# Nanobody substitutions against a Chloroflexota ubiquitin-like domain-containing protein

Target, a ubiquitin-like domain-containing protein from Chloroflexota: MASIKVIIYDPTGSKKTPVELPGDVPMRRLIPALVSKMGLPTNQGANPITYRLDHRSSGKRLSDDESLADAGVQEDDILSLFPEVTAG

Starting nanobody (numbered sequentially along the chain): DVQLVESGGGLVQAGGSLRVSCAASGRTSDIRAMGWFRQAPGKEREFVAAIRWSSGSTYYADSVKGRFTISRDSAKNTVYLQMNSLKPEDTAVYYCAAAILVVEGVLSEAKSYDYWGQGTQVTVSS

Co-folded model of the target and the binder:
């Protein structure tokens, strides 16, 4: 139940947002909540946009089943948020 | 999921005090912040107070600063709102809310909260 404070880089890399996140929630639950609360689009027209987080210091893309704790994310780590538009 | 149940609402005279409580159950380990909102008849829901679960940092609407205090009991997964110096304008349904993540600077916005209680009525008579 430990919280992890991280810095989220938006898709452009220009906005850096501190966020307090639960360490034991899988990415499939955490990423949609994060996207919603940051006001990021979830569609480009009829095409859905999904997002992924990359853990900057490890160079890993976090998988849907991983939590931040599973991935070894530490306080003040940078996570980069990337959109993936699904071609219809 | 998280369930939130408010209690402690009631009728109180202006100048009086009342304490409302919100007990969380279910996946309470996911909670990172809890807050109170209120809605008077014919008005939009407005932010009252919030507390970050880990740090205990508190945030208040200007209209209640100095009169209301939010606190938590981590062992009971319960948040409290102590309301002092109550005014008729404080009359509203008070809603408890919980967030599973905290984006800095947005705890006063209802969209930051993932779970909501059913509300408890507070009525302040003059």
């Amino acid at each position: 139940m430990a919280s992890i404070k991280v810095i989220i880089y938006d898709p452009t890399g220009s906005k850096k947002t501190p966020v307090e996140l639960p360490g034991d929630v899988p990415m499939r639950r955490l990423i949609p909540a994060l996207v919603s609360k940051m006001g990021l689009p979830t569609n480009q027209g009829a095409n859905p946009i999904t997002y992924r987080l990359d853990h900057r210091s490890s160079g890993k893309r976090l998988s849907d089943d991983e939590s931040l704790a599973d991935a070894g994310v530490q306080e003040d780590d940078i996570l980069s948020l990337f959109p993936e538009v699904t071609a219809g | 999921d998280v369930q939130l149940v408010e209690s402690g609402g009631g009728l109180v005279q202006a100048g009086g005090s009342l304490r409302v409580s919100c007990a969380a159950s279910g996946r309470t380990s996911d909670i990172r912040a809890m807050g109170w909102f209120r809605q008077a008849p014919g008005k939009e829901r407005e932010f009252v107070a919030a507390i970050r679960w880990s740090s205990g940092s508190t945030y208040y609407a200007d209209s209640v600063k100095g009169r209301f205090t939010i606190s938590r009991d981590s062992a009971k997964n319960t948040v409290y709102l102590q309301m002092n110096s109550l005014k008729p304008e404080d009359t509203a349904v008070y809603y408890c809310a919980a967030a599973i993540l905290v984006v800095e600077g947005v705890l006063s916005e209802a969209k930051s909260y993932d779970y909501w209680g059913q509300g408890t009525q507070v009525t302040v008579s003059s």

All structures and binding effects described here were predicted by computation, not measured.

Trial 1. V102I/V103I, in CDR3, was predicted to improve binding. The starting nanobody could not be placed reliably on the target, whereas the variant took up a defined pose. Its I102 made a backbone-to-backbone hydrogen bond with target E20 and rested against that residue, while I103 lay against target V19 and K37. The added hydrophobic bulk may have helped seat the loop, though this trial did not separate the two substitutions. The variant became the parent sequence.

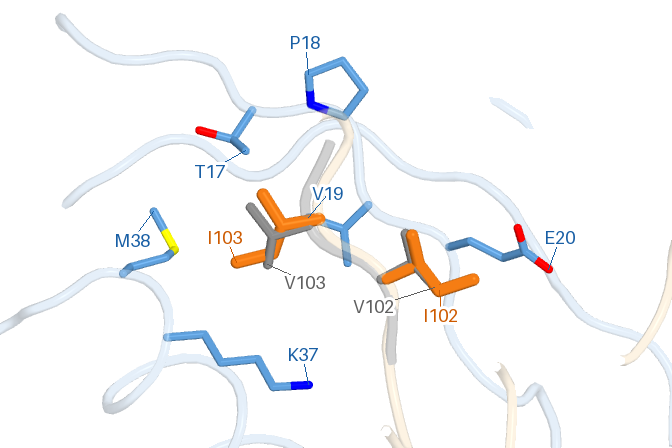
V102I/V103I beside target V19, E20 and K37, with old side chains in gray, new ones in orange and target residues in blue. Dashes in these pictures mark polar contacts in a single prediction; some don't hold up in repeat predictions, and the text doesn't count them.

Trial 2. S112G/D114F, further along CDR3, was predicted to impair binding severely. Both original residues had engaged target K37, S112 through a backbone hydrogen bond and D114 through a salt bridge, and the variant had no reliable pose. Phenylalanine cannot pair with the lysine's charge and glycine may have loosened the loop, so either could have been responsible. The pair was discarded.

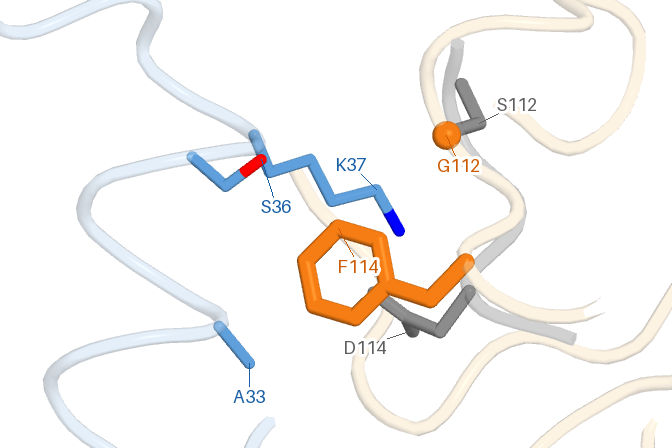
S112G/D114F with target A33, S36 and K37.

Trial 3. I102V, which restored the starting valine, improved predicted binding and was carried forward. The backbone hydrogen bond with target E20 survived, the packing against E20 disappeared, and binder I103 gained a contact with target T17. Position 102 therefore seemed to work mainly through its backbone. With V103I now the only difference from the start, the gain in trial 1 could be attributed to that substitution.

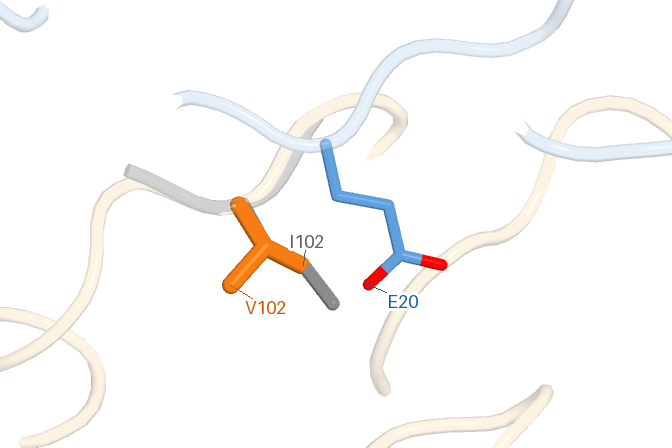
I102V next to target E20.

Trial 4. R27S, in CDR1, was predicted to impair binding. Binder R27 had been close to target R29, another positive charge, while serine made no lasting contact with the target. Removing a repulsion would ordinarily help, so the local chemistry did not explain the result, although binder I103 also lost its contact with target T17. The parent sequence kept R27.

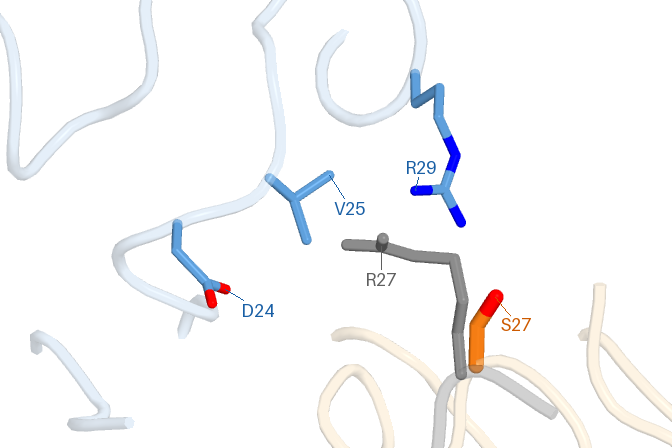
R27S with target D24, V25 and R29.

Trial 5. For the CDR3 pair I100G/V102I, the prediction was greatly impaired binding. In the parent sequence, I100 had leaned on target A33 and V102 had hydrogen-bonded to the backbone of target E20; the variant could not be placed with confidence. V102I reversed the favorable step of trial 3, but the glycine's share in the result could not be read from this pair. Neither substitution was retained.

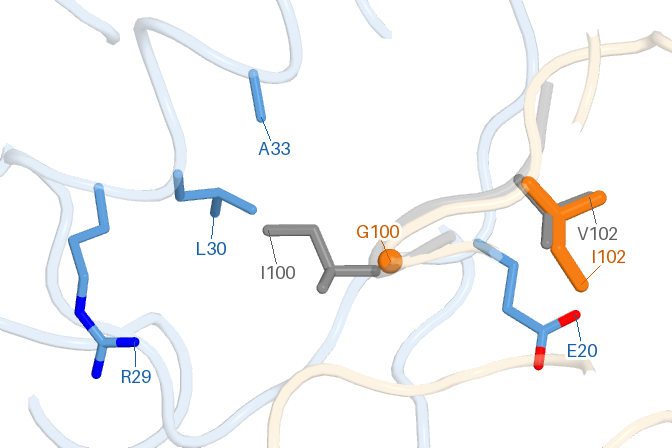
I100G/V102I with target E20, R29, L30 and A33.

Trial 6. S112V, in CDR3, sharply impaired predicted binding and was dropped. Serine had formed a backbone hydrogen bond with target K37, and with valine no dependable pose emerged. A branched, nonpolar side chain may have disturbed the loop shape that allowed this bond. Position 112 was thus sensitive even with binder D114 intact.

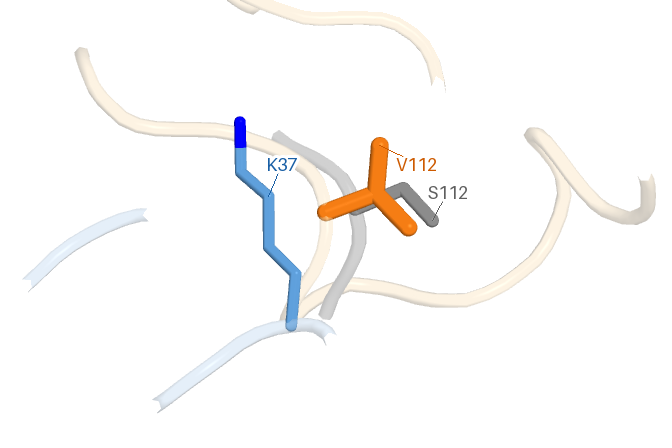
S112V beside target K37.

Trial 7. R32A, in CDR1, was predicted to impair binding by a wide margin. The arginine had hydrogen-bonded to target S3 and lain against target E20 and P22, a role suited to a long side chain with a polar tip. Alanine offers neither the reach nor the hydrogen-bonding groups, which probably explained why the variant lacked a settled pose. R32 stayed.

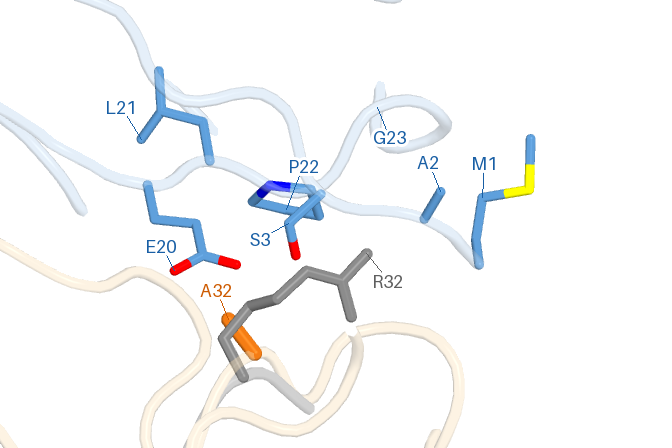
R32A with target S3, E20, P22 and their neighbors.

Trial 8. With V106L, in CDR3, binding was predicted to improve. Valine had made no consistent contact with the target, and the longer leucine only grazed target K37. Elsewhere, binder S29 lost its contact with target M1. These small changes did not readily account for the gain, which might have come from an effect on the loop's own shape. L106 entered the parent sequence.

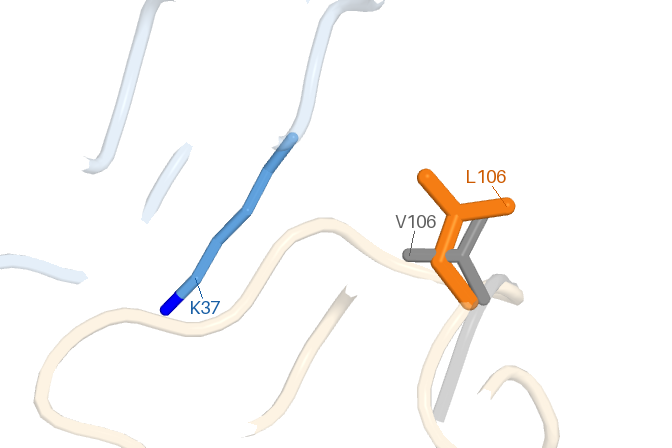
V106L near target K37.

Trial 9. Y115R, at the end of CDR3, was predicted to impair binding and was not kept. Tyrosine had formed a hydrogen bond with target R29, whereas arginine found no stable partner on the target. The substitution probably cost that bond while presenting a positive charge to a target side chain that was itself positive.

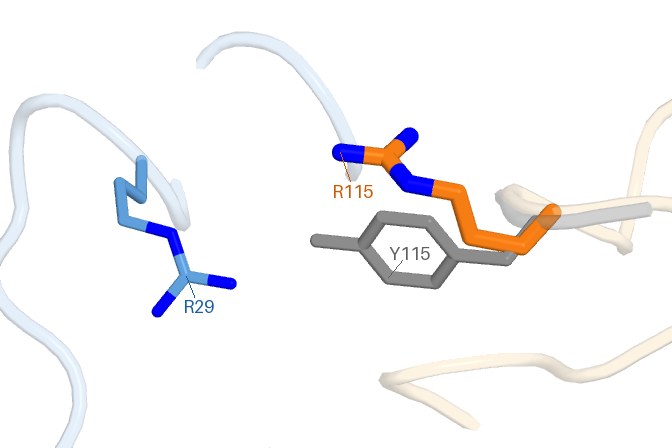
Y115R with target R29.

Trial 10. S54G, in CDR2, impaired predicted binding. The serine had hydrogen-bonded to target E20, and glycine kept no regular contact with the target. A hydroxyl is a good partner for a glutamate, so its removal was a plausible cause, as was the extra flexibility of glycine. The parent sequence was unchanged.

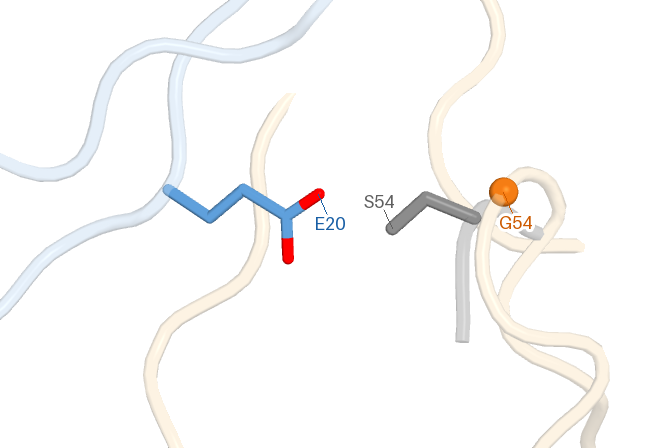
S54G beside target E20.

Trial 11. I100G, this time alone, was predicted to improve binding greatly and was adopted. The isoleucine's contact with target A33 was lost, and glycine only brushed target P22 and K37, but the interface changed elsewhere. Binder I103 reached target L34, and binder E104 gained both packing and a backbone-to-backbone hydrogen bond with target P18. In CDR1, D30 gave up a salt bridge with target R29 and a contact with target V25, but also escaped the like charge of target D24. Glycine may have let CDR3 settle more closely along the target's strand. The same substitution had fared badly in trial 5, with V102I and without V106L, so its effect apparently depended on the rest of the loop.

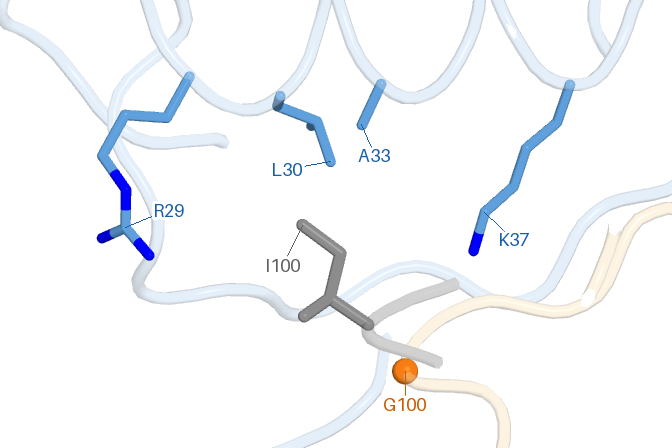
I100G with target R29, L30, A33 and K37.

Trial 12. S29E, in CDR1, left predicted binding about the same. Binder S29 was again resting against target M1 in the parent sequence, and glutamate did not maintain that contact. Touching the very end of the target chain appeared to be worth little, consistent with trial 8. Serine was retained.

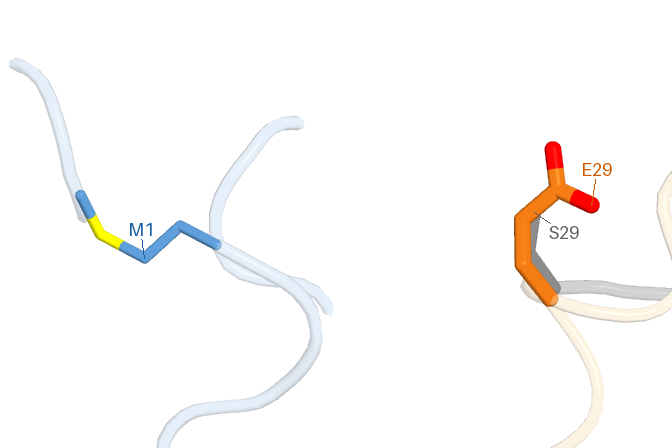
S29E near target M1.

Trial 13. I103S, in CDR3, was predicted to impair binding severely. Isoleucine had nestled among target V19, L34, K37 and M38, between a strand and a helix. With serine the pose shifted, and residue 103 took over the backbone hydrogen bond to target E20 from binder V102, which now lay against target V19. Binder L101 left target L21 and K37 for V25, and binder D30 regained its salt bridge with target R29. A small polar residue presumably could not anchor the loop in this largely hydrophobic patch, and the new contacts did not compensate. I103 was kept.

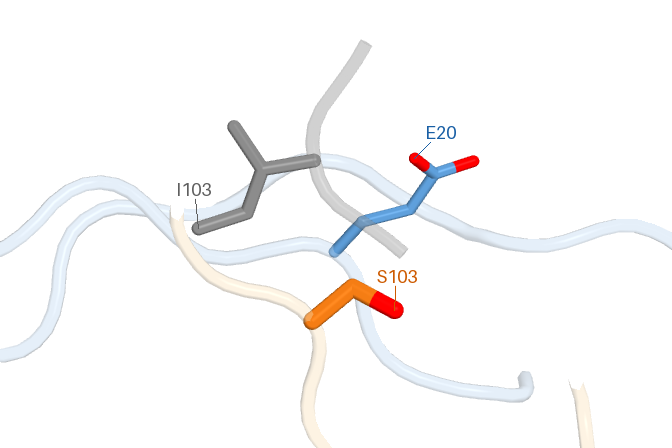
I103S with target E20, the old binder laid onto the new pose.

Trial 14. S112F strongly impaired predicted binding. Phenylalanine preserved the backbone hydrogen bond to target K37 and added packing against that lysine, while binder S54 gained a hydrogen bond to target E20 and binder V102 came to rest against the same glutamate. The contacts therefore did not explain the loss. Strain from fitting a large ring into the loop was one possibility, and the variant was set aside.

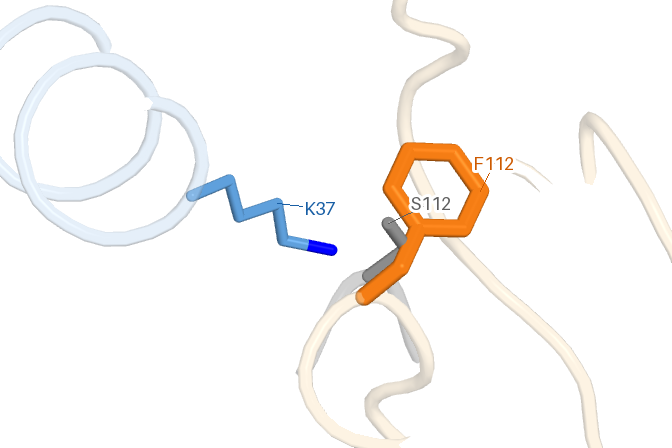
S112F beside target K37.

Trial 15. With S112D, binding was again predicted to be greatly impaired. An aspartate near target K37 might in principle form a salt bridge, but the variant had no trustworthy pose in which to replace the serine's backbone hydrogen bond. Branched, aromatic and acidic residues had now all done poorly here, suggesting that the loop relied on the small size or neutral hydroxyl of serine. S112 remained in the parent sequence.

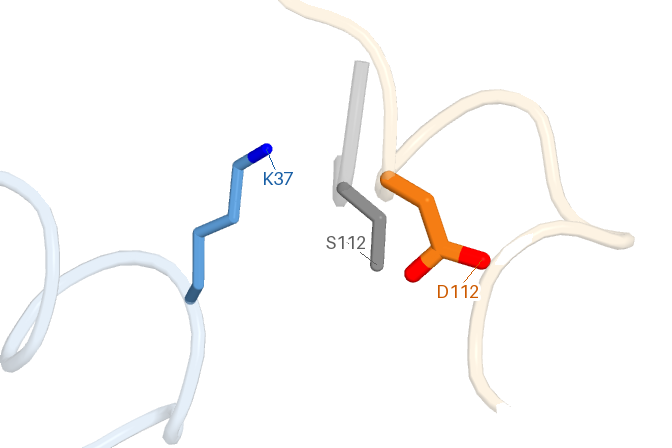
S112D with target K37.

Trial 16. S54Y/D114V, spanning CDR2 and CDR3, was predicted to impair binding heavily and was rejected. By this stage S54 made only marginal contact with target E20, while D114 still held its salt bridge to target K37. The variant could not be positioned reliably. Loss of the charge pair was a reasonable suspect, as in trial 2, but neither trial changed D114 alone, and the bulky tyrosine could also have interfered.

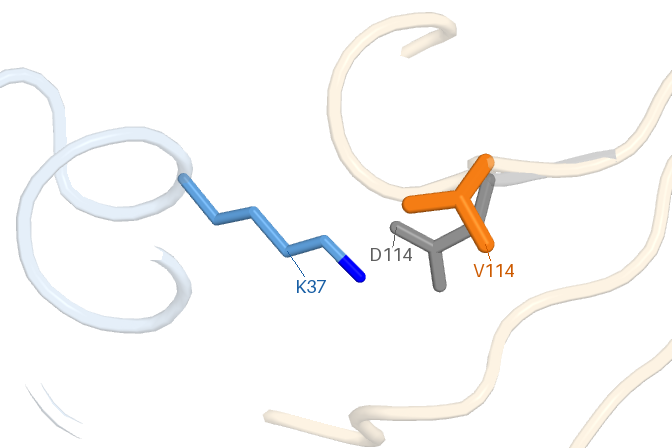
D114V with target K37, the variant laid onto the earlier design's pose.

Trial 17. S54H/L101D, in the same two loops, greatly impaired predicted binding. S54 had only skimmed target E20, but L101 had been seated against target L21 and K37, and no convincing pose was found for the variant. Putting a short, charged side chain into a nonpolar contact was probably costly, although a contribution from the histidine could not be excluded. Both substitutions were dropped.

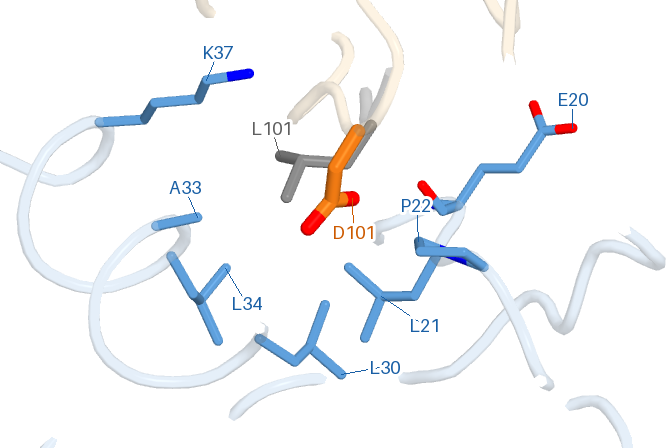
L101D with target L21, K37 and surrounding residues, the variant laid onto the earlier design's pose.

Trial 18. I103V was predicted to leave binding essentially unchanged. Valine still met target V19 and M38 but no longer reached L34 or K37, while binder L101 picked up a contact with target L34. That compensation may explain why valine sufficed here although isoleucine had been better in the starting loop. The parent sequence kept I103.

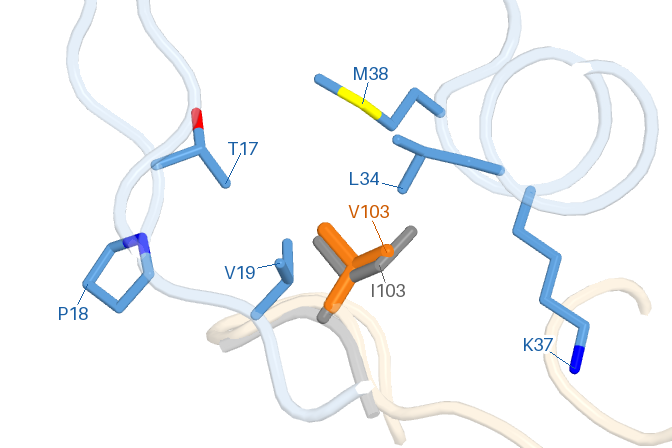
I103V with target V19, L34, K37 and M38.

The best design overall was that of trial 11, which carried I100G/V103I/V106L and was predicted to bind far better than the starting nanobody.

Final sequence: DVQLVESGGGLVQAGGSLRVSCAASGRTSDIRAMGWFRQAPGKEREFVAAIRWSSGSTYYADSVKGRFTISRDSAKNTVYLQMNSLKPEDTAVYYCAAAGLVIEGLLSEAKSYDYWGQGTQVTVSS

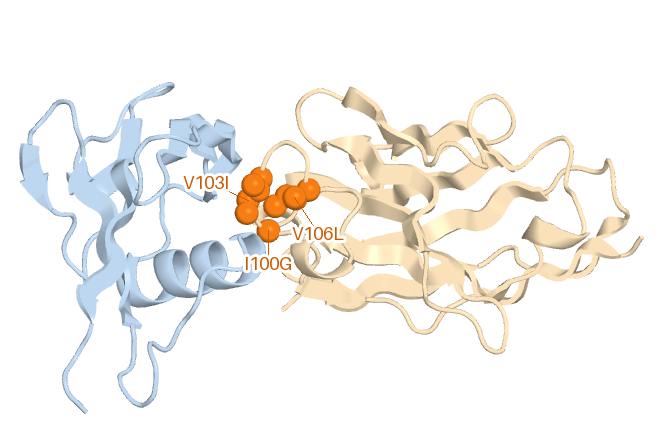
The whole final complex, with the target in pale blue, the binder in pale orange and the side chains that differ from the start as orange spheres.

For this target, the predictions favored a CDR3 that ran along the strand containing P18 to E20 and placed hydrophobic side chains between it and the neighboring helix. In the confidently modelled final interface, binder V102 and E104 made backbone hydrogen bonds with target E20 and P18, respectively. Binder L101 lay against target L21 and K37, and binder I103 against target V19, L34, K37 and M38. Position 103 called for a hydrophobic residue, with isoleucine and valine about equal in the final loop. Valine was preferred to isoleucine at 102, leucine to valine at 106 and, with those two in place, glycine to isoleucine at 100.

Around this core, the predictions favored polar partners for target K37 and E20. The lysine was held by binder S112, where no tested replacement was tolerated, and by the acidic D114. The glutamate formed a salt bridge with binder R52, which was never varied, and contacted the long side chain of binder R32, which also reached target S3 and P22. Keeping binder R27, S54 and Y115 was favored as well, although none was a main contact in the final complex.

The changes to avoid, by these predictions, were shortening binder R32, replacing S112 and putting a small polar residue at 103. Adding a charge at 101 and removing the one at 114 also looked unfavorable, though only from paired substitutions. Extra contacts did not guarantee better predicted binding, and a substitution that did poorly in one combination could still help in another.